Scientist: The target is a Cupin 2 conserved barrel domain protein from Opitutaceae: MSQNTLIAADAAATLDLAEAGAPAPASIVSRALLLTPEARVTLFHFAAGQELTSHTNRRRAVIQILSGNCDFFFNDAWHRLGAGTFLHLPPNHPHAVRAPEPFSMLLTLCSEPAATLSQP

The starting antibody Fv, numbered sequentially along each chain, is: VH: EVQLVQSGAEVKKPGESLKISCKGSGYSFDYEYVGWVRQMPGEGLEWLGIILQIFDEIKYSPSFQGQVTISVDKSINTAYLHWSSLKASDTAMYFCARAFGFLSFSGKRESKVDPWGQGTLVTVSS VL: EIQMTQSPSTLSASVGDRVTITCRASQSVNDWFAWYQQKPGKAPKLLIYKAKNLGSGVPSRFSASGSGTEFTLTISGLQPDDFATYYCQQQYYEPYAFGQGTKVEIK

Predicted starting complex, target first:
């Protein structure tokens, strides 16, 4: 099922991230910005007190903290991350996220190159 | 109030298809994890898989990969477990659960509930 | 995958007893760990989250400890309502495996 994204996959376009979505109380709000075979870009707004439990992702992840502060769990420890932080997670690396205060982040998930995926 | 309500018990024959449901209320599956757990008669709990809706990913336990299909219809806030061809060994109780209880740690403990559906008994016999 | 080994499989005890159930993970799960209680025909009920914290409405006679690979659930002063099956679960990463269960029975 295709997602409704804010930027079309075949268009060169800009988007003001401050205007791309709004937080909601007691929730995690996600908004798909871009979906291509190679990459998924999603904007997240976490209300204070929200948490994503420990998990892995089959795709390589790049996380950019846009506003506020979060706690991010990786390498068996919690790390406090503030706006401007860039975080890279290789495929299948366990991680978790919690919001001691409201924060936003941009998540980019990268698919493996087609040549790599064609090898069993 | 967060609730997971599952579809009713099913009695089926081998080879038939089946789709059982788990409807969420009091929250949205758009940003909650939903998992499925099997319990065969007289046996323990087995984790089947999870929908990571905010990542558009579905992860299965390796022993169940290809045996069932997990899906979500976000428009009606409902998760599904689907068999295209049932076997007698699929006879079990099936639970959906909000994965792990998303807990507030900022000084509040009011959301330390990990809600489970009531269970759906699936009986497959000739 | 992370393997979960729970012991004992069955435990006979009397009201008032102190019982201990242990669970071992094949690799570290830090404190991403939970305990559940299940009675026949019912959904599991969360007892312990994040290795040591009581779930909502869980009596204080339940306690738990552990981190990494070794985890313990203790019931101090066993009550009639506590005769049930108990499961541990790691919540570090998928598959989020359960232990095989410990049935606590009346002696």
């Amino acid at each position: 099922m295709s997602q409704n994204t804010l930027i079309a996959a075949d268009a060169a376009a800009t988007l003001d991230l401050a205007e791309a979505g709004a937080p909601a109380p007691a929730s995690i709000v996600s908004r798909a910005l871009l979906l291509t075979p190679e990459a998924r870009v999603t904007l997240f707004h976490f209300a204070a007190g929200q948490e994503l439990t420990s998990h892995t992702n089959r795709r390589r992840a790049v996380i950019q903290i846009l506003s506020g502060n979060c706690d991010f769990f990786f390498n068996d420890a919690w790390h406090r991350l503030g706006a401007g932080t860039f975080l890279h997670l290789p495929p299948n690396h366990p991680h978790a996220v919690r919001a001691p205060e409201p924060f936003s982040m941009l998540l980019t998930l990268c698919s493996e190159p087609a040549a790599t995926l064609s090898q069993p | 109030e967060v609730q997971l309500v599952q579809s009713g018990a099913e009695v089926k024959k081998p080879g038939e298809s089946l789709k059982i449901s788990c409807k969420g209320s009091g929250y949205s599956f758009d940003y909650e994890y939903v998992g499925w757990v099997r319990q065969m008669p007289g046996e323990g709990l087995e984790w089947l898989g999870i929908i990571l809706q905010i990542f558009d990913e579905i992860k299965y336990s390796p022993s169940f990969q290809g045996q069932v299909t997990i899906s979500v219809d976000k428009s009606i806030n409902t998760a599904y477990l689907h068999w295209s061809s049932l076997k007698a060994s699929d006879t079990a109780m099936y639970f959906c659960a909000r994965a792990f209880g998303f807990l507030s740690f900022s000084g509040k403990r009011e959301s330390k509930v990990d809600p489970w559906g009531q269970g759906t008994l699936v009986t497959v016999s000739s | 995958e992370i393997q979960m080994t729970q012991s004992p499989s069955t435990l006979s005890a009397s009201v008032g007893d102190r019982v201990t159930i242990t669970c071992r993970a094949s690799q570290s799960v830090n404190d991403w760990f939970a305990w559940y209680q299940q009675k026949p025909g019912k959904a599991p009920k969360l007892l312990i989250y994040k290795a040591k914290n009581l779930g909502s409405g869980v009596p204080s006679r339940f306690s738990a400890s552990g981190s990494g690979t070794e985890f313990t659930l203790t019931i101090s002063g066993l009550q009639p309502d506590d005769f049930a099956t108990y499961y541990c679960q790691q919540q570090y990463y998928e598959p989020y495996a359960f232990g095989q269960g410990t049935k606590v029975e009346i002696k």

Colleague: Every structure and every effect on binding here comes from computation, with nothing measured.

Scientist: Writing H: and L: for the heavy and light chains, and no prefix for the target, take L:N30Y. The asparagine in CDR-L1 hydrogen-bonds to D76 and its backbone. Does the swap make the binder stickier?

Colleague: No, it is predicted to be far less sticky. The variant has no reliable pose, so its contacts are unknown. Perhaps a tyrosine ring is hard to fit beside the bulky L:W32.

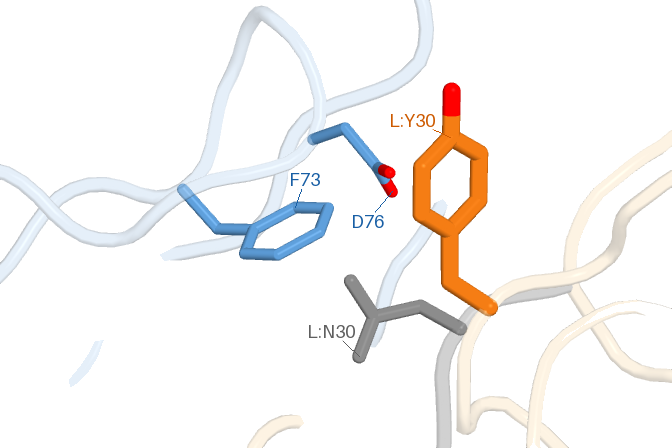
L:N30Y laid onto the earlier pose near F73 and D76, with the old side chain gray, the new one orange and target residues blue. The close-ups each come from a single predicted structure, whose polar contacts are dashed; the text follows the consensus of the predictions, so the two can differ.

Scientist: Next come H:E57D and L:Y92L together. The CDR-H2 glutamate rests against N57, while the CDR-L3 tyrosine packs on F73 and P94 and bonds to S54 through its backbone. Tighter or looser than the baseline?

Colleague: Much looser, by prediction, with no dependable pose. Aspartate shortens the reach and leucine gives up a flat ring, so either could be responsible.

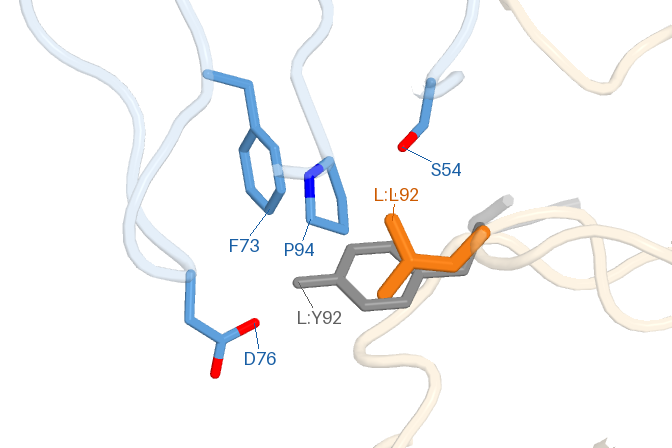
L:Y92L laid onto the earlier pose among S54, F73, D76 and P94.

Scientist: Now L:N30Y with L:W32F. The asparagine bonds to D76, and the tryptophan lies against T53, S54, F73, W78 and A96. Better, worse or a tie?

Colleague: Better, as modelled, and this becomes the baseline. L:Y30 bonds to D76 and packs on it and F73, while L:F32 keeps the tryptophan's partners except T53. The pose shifts: L:Y92 gains packing on S54, L:Y93 leaves T56, and L:E94 loses its bond to the T56 backbone. Since L:N30Y alone fares badly, the smaller ring probably makes room for the tyrosine.

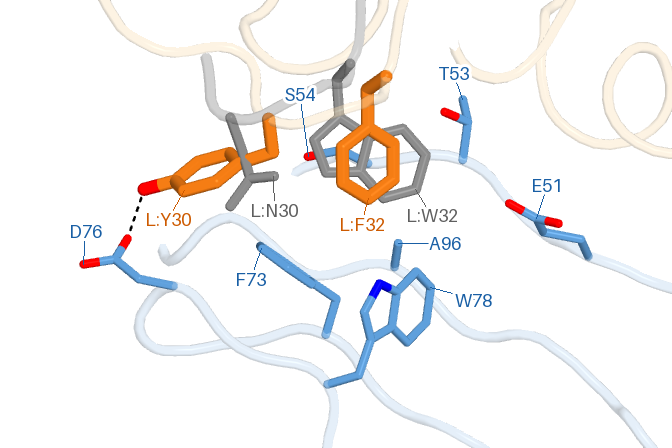
L:W32F and L:N30Y with S54, F73, D76, W78 and A96.

Scientist: What is your verdict on H:D30N with L:F32S? The CDR-H1 aspartate only grazes S30, and the phenylalanine packs on S54, F73, W78 and A96.

Colleague: A large predicted hindrance, leaving no trustworthy pose. I suspect the serine, which is too small and polar to cover that aromatic patch, though the swaps aren't separated.

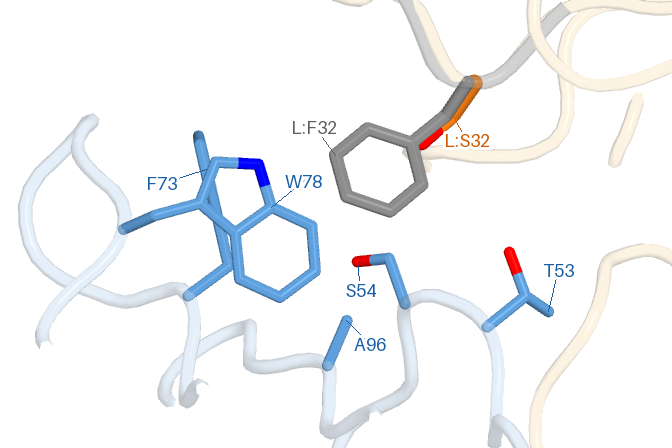
L:F32S laid onto the earlier pose beside S54, F73, W78 and A96.

Scientist: How do you rate H:F105H with L:Y96L? The CDR-H3 phenylalanine sits against G49, and the CDR-L3 tyrosine hydrogen-bonds to the backbone of S54.

Colleague: About neutral in the prediction, so the baseline stays. Neither new residue holds a steady contact, while H:F55 picks up L109. The old contacts may be dispensable, or that gain may offset them.

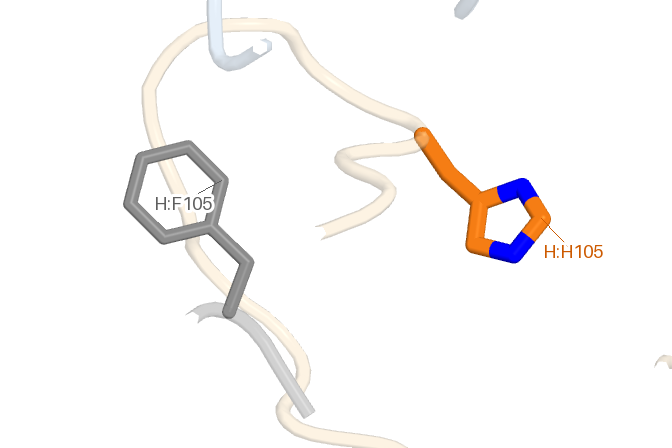
H:F105H with the old binder laid onto the new pose and no target residue close enough to draw.

Scientist: H:F102L changes a CDR-H3 residue that just brushes E51. Does it make the binder stickier?

Colleague: No, the model has it about equally sticky, and it isn't kept. Leucine brushes E51 too, and H:Y33 loses its packing on L52. In this pose the position seems too lightly engaged for the ring to matter.

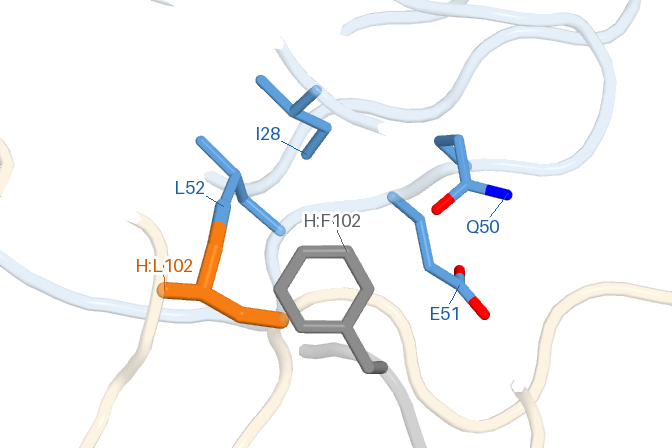
H:F102L near I28, Q50, E51 and L52.

Scientist: Consider H:Y33F with H:D56A. The CDR-H1 tyrosine packs on L52 and H55 and hydrogen-bonds to H55. The CDR-H2 aspartate rests on R40 and forms a salt bridge with it. Tighter or looser?

Colleague: Tighter, as computed, and both swaps join the baseline. H:F33 packs on L52, T53 and H55, while H:A56 hardly reaches R40. H:F105 gains R98 and P100, and H:Y31 loses V29. Polar groups pay to shed water, so the lost bonds may have been worth little, but neither swap can take the credit alone.

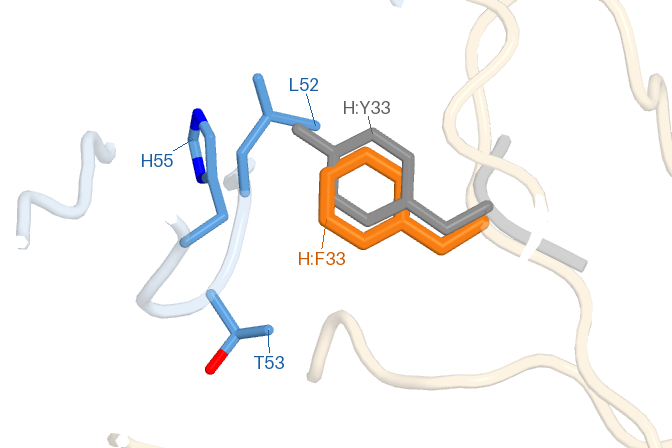
H:Y33F against L52, T53 and H55.

Scientist: L:F32Y adds a hydroxyl to the ring lying on S54, F73, W78 and A96. Better, worse or a tie?

Colleague: Far worse, by prediction, and no pose is convincing. The ring's tip probably sits in a snug, largely nonpolar spot where a hydroxyl lacks space or a bonding partner.

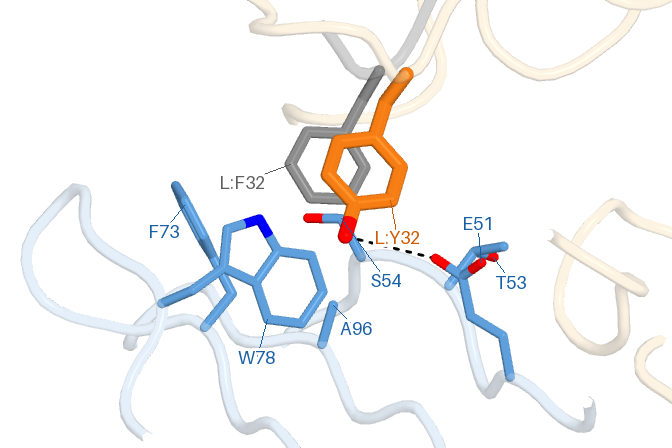
L:F32Y among S54, F73, W78 and A96.

Scientist: And your verdict on H:Y31K with H:L103I? The CDR-H1 tyrosine packs on I28, and the CDR-H3 leucine skims G49, Q50 and E51.

Colleague: A serious hindrance in the model, with no settled pose. Lysine brings a charge toward the nonpolar I28, and isoleucine's branching near the backbone might disturb its loop. This pair can't tell us which matters.

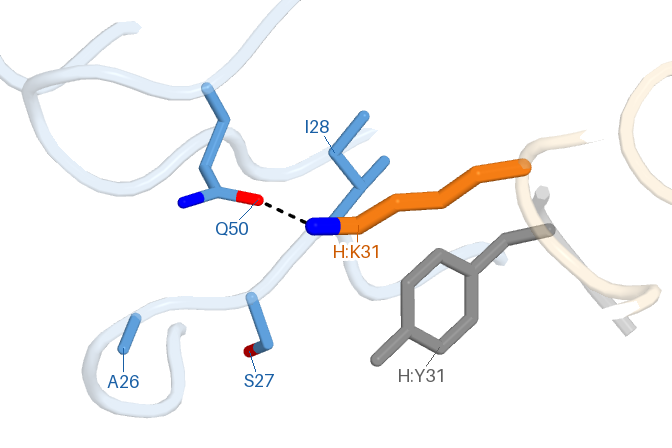
H:Y31K near A26, S27, I28 and Q50.

Scientist: Rate H:Y31R with H:F102Y. The old tyrosine leans on I28, and the old phenylalanine is only lightly in touch with E51.

Colleague: It is predicted to hurt badly. H:R31 merely grazes S27 and I28, while H:Y102 and H:I54 now pack on I28. H:F55 gains F44, but H:F33 loses H55. Positive charge at H:31 may be unwelcome, though the accompanying swap clouds that reading.

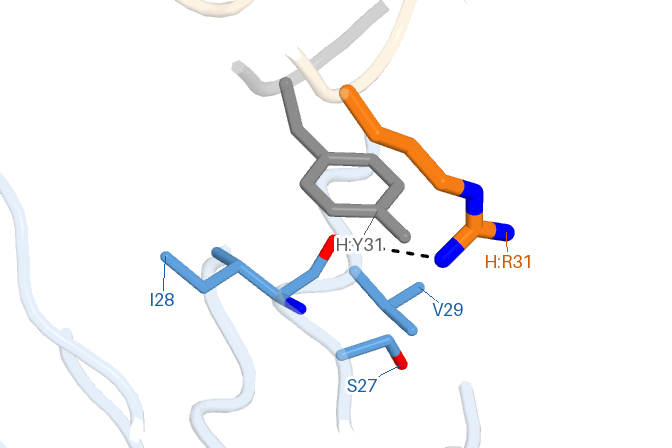
H:Y31R beside S27, I28 and V29.

Scientist: Now L:Y30N with L:F32Y. The tyrosine packs on F73 and D76 and bonds to D76, and the phenylalanine covers S54, F73, W78 and A96. Is the binder stickier?

Colleague: No, it is computed to be much less sticky. L:N30 still touches F73 and bonds to D76, but L:Y32 keeps only S54 and F73. The backbones of H:F55 and H:A56 gain bonds to R40, while L:K50 loses its salt bridge to E51 and L:Y92 its packing on S54. A smaller neighbour doesn't rescue L:Y32, whose hydroxyl seems to keep it off W78 and A96.

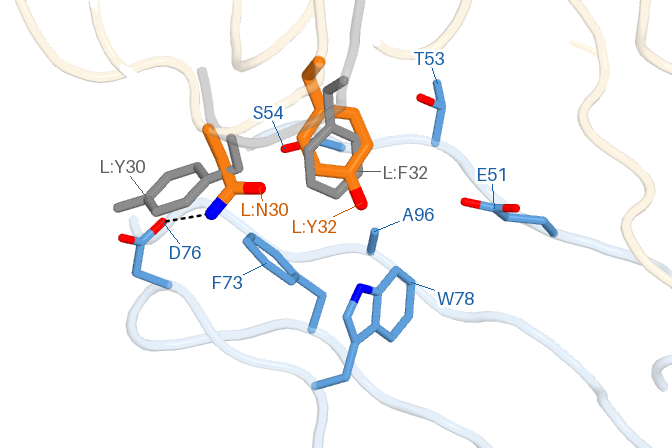
L:F32Y and L:Y30N with S54, F73, D76, W78 and A96.

Scientist: Take H:F102H with L:Y92D. The phenylalanine grazes E51. The tyrosine packs on S54, F73 and P94, with a backbone bond to S54. Tighter or looser?

Colleague: Far looser, as modelled, without a credible pose. Aspartate is the likelier cause, since it sets a charge against F73 and P94, but the histidine can't be cleared.

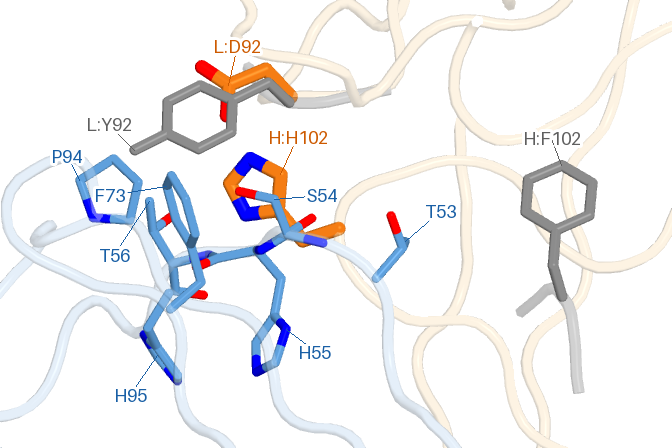
H:F102H and L:Y92D laid onto the earlier pose near S54, H55, F73 and P94.

Scientist: How would you tag H:Y31K by itself, replacing the ring that rests on I28?

Colleague: Much worse in the prediction, again with no reliable pose. Lysine is enough without H:L103I. Taken with the arginine variant, that suggests a long, positive side chain suits this spot poorly.

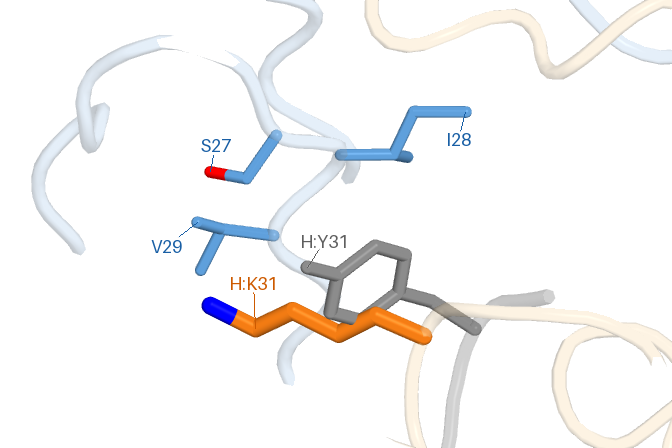
H:Y31K laid onto the earlier pose by S27, I28 and V29.

Scientist: What about H:S104I with L:F32Y? The CDR-H3 serine brushes G49 and E51, and the phenylalanine sits on S54, F73, W78 and A96. Help, hindrance or neither?

Colleague: A major predicted hindrance, with the pose uncertain. L:F32Y does that alone, so we learn only that the isoleucine doesn't rescue it.

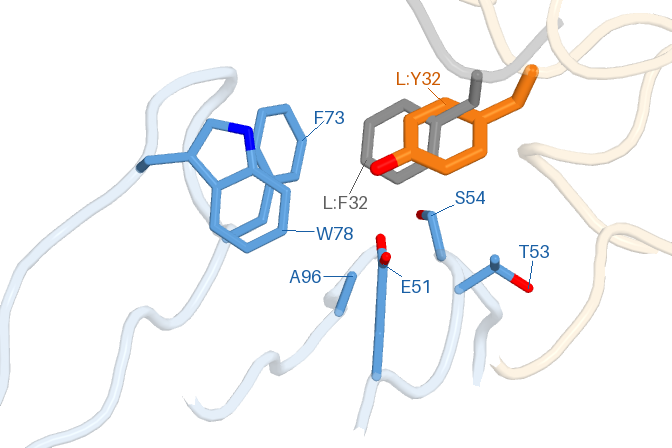
L:F32Y next to S54, F73, W78 and A96.

Scientist: Rate L:Y92F. That tyrosine lies against S54, F73 and P94, and its backbone bonds to S54.

Colleague: It helps, according to the model, and enters the baseline. Phenylalanine keeps all those contacts, although H:I54 slips off L52. The contacts don't explain the gain, but a hydroxyl with no target partner may have been costly to bury.

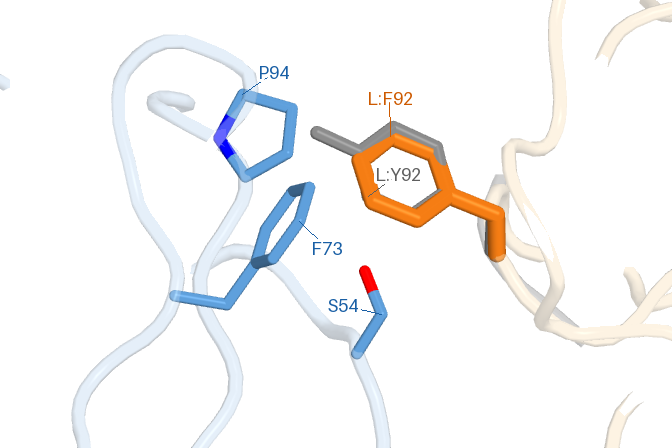
L:Y92F against S54, F73 and P94.

Scientist: H:E57Y replaces a glutamate that packs on N57 and hydrogen-bonds to the backbone of R58. Does it make the binder stickier?

Colleague: No, far less sticky by prediction, and no dependable pose emerges. Glutamate's reach and charge plausibly suit this polar loop, which carries R58 and R59. A bulky neutral ring may fit poorly, and the shorter aspartate appears in an unfavorable pair too.

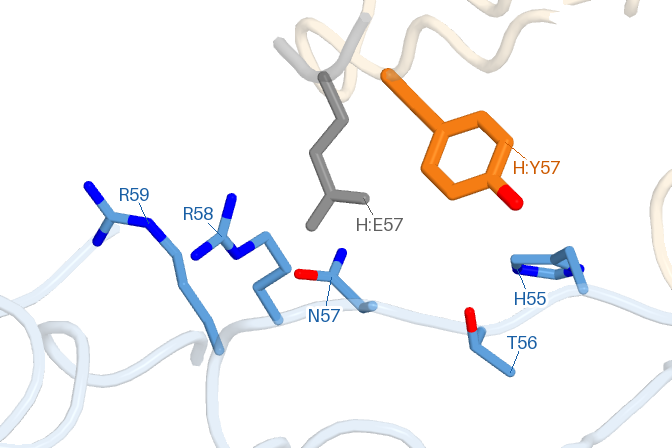
H:E57Y beside T56, N57, R58 and R59.

Scientist: L:Y93I changes a CDR-L3 tyrosine that has no steady hold on the target in the baseline. Tighter or looser?

Colleague: Tighter, as predicted, and it is kept. Isoleucine packs on P94, the backbone of H:I58 gains a bond to R58, and H:Y31 lets go of I28. A compact nonpolar side chain probably fits the proline better. The release of I28 also hints that lysine's trouble at H:31 goes beyond lost packing.

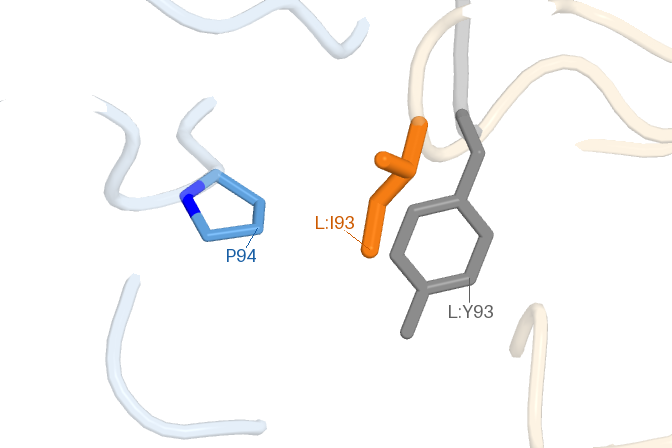
L:Y93I beside P94.

Scientist: Which design comes out best overall?

Colleague: That one, carrying H:Y33F, H:D56A, L:N30Y, L:W32F, L:Y92F and L:Y93I. It has a confidently modelled interface and is predicted to bind far better than the start: VH: EVQLVQSGAEVKKPGESLKISCKGSGYSFDYEFVGWVRQMPGEGLEWLGIILQIFAEIKYSPSFQGQVTISVDKSINTAYLHWSSLKASDTAMYFCARAFGFLSFSGKRESKVDPWGQGTLVTVSS VL: EIQMTQSPSTLSASVGDRVTITCRASQSVYDFFAWYQQKPGKAPKLLIYKAKNLGSGVPSRFSASGSGTEFTLTISGLQPDDFATYYCQQQFIEPYAFGQGTKVEIK

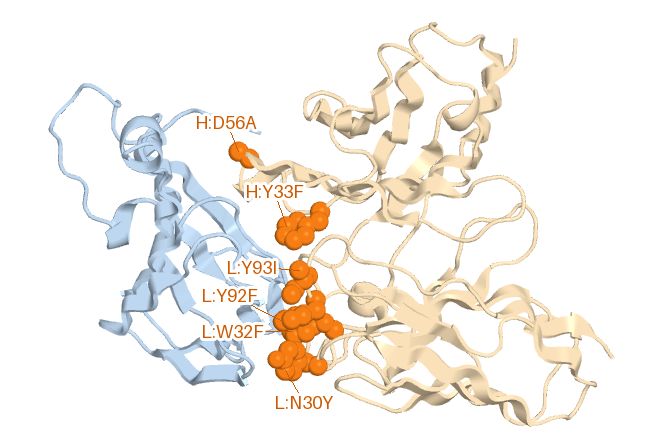
The whole final complex, with the target pale blue, the binder pale orange and side chains that differ from the start as orange spheres.

Scientist: So what does this target want from a binder?

Colleague: The predictions favor nonpolar cover for the surface formed by F73, W78, P94 and A96. That means phenylalanine at L:32 and L:92, isoleucine at L:93, and tyrosine at L:30 reaching D76, provided L:32 is the smaller phenylalanine. On the heavy side, H:F33, H:L52, H:I54, H:F55, H:F100 and H:F102 cover I28, F44, L52, T53, H55 and L107, though most of those positions aren't varied alone.

Polar partners line the stretch from E51 to R58. L:K50 pairs with E51, L:F92 and L:Y96 bond to S54, H:K59 and L:E94 to T56, and H:E57 and the H:I58 backbone to R58. The salt bridge to R40 appears expendable.

The predictions argue against tyrosine at L:32 or H:57, lysine at H:31, and tyrosine at L:30 beside tryptophan at L:32. Serine at L:32, leucine or aspartate at L:92, arginine at H:31 and aspartate at H:57 also look risky, though each is seen only alongside another swap.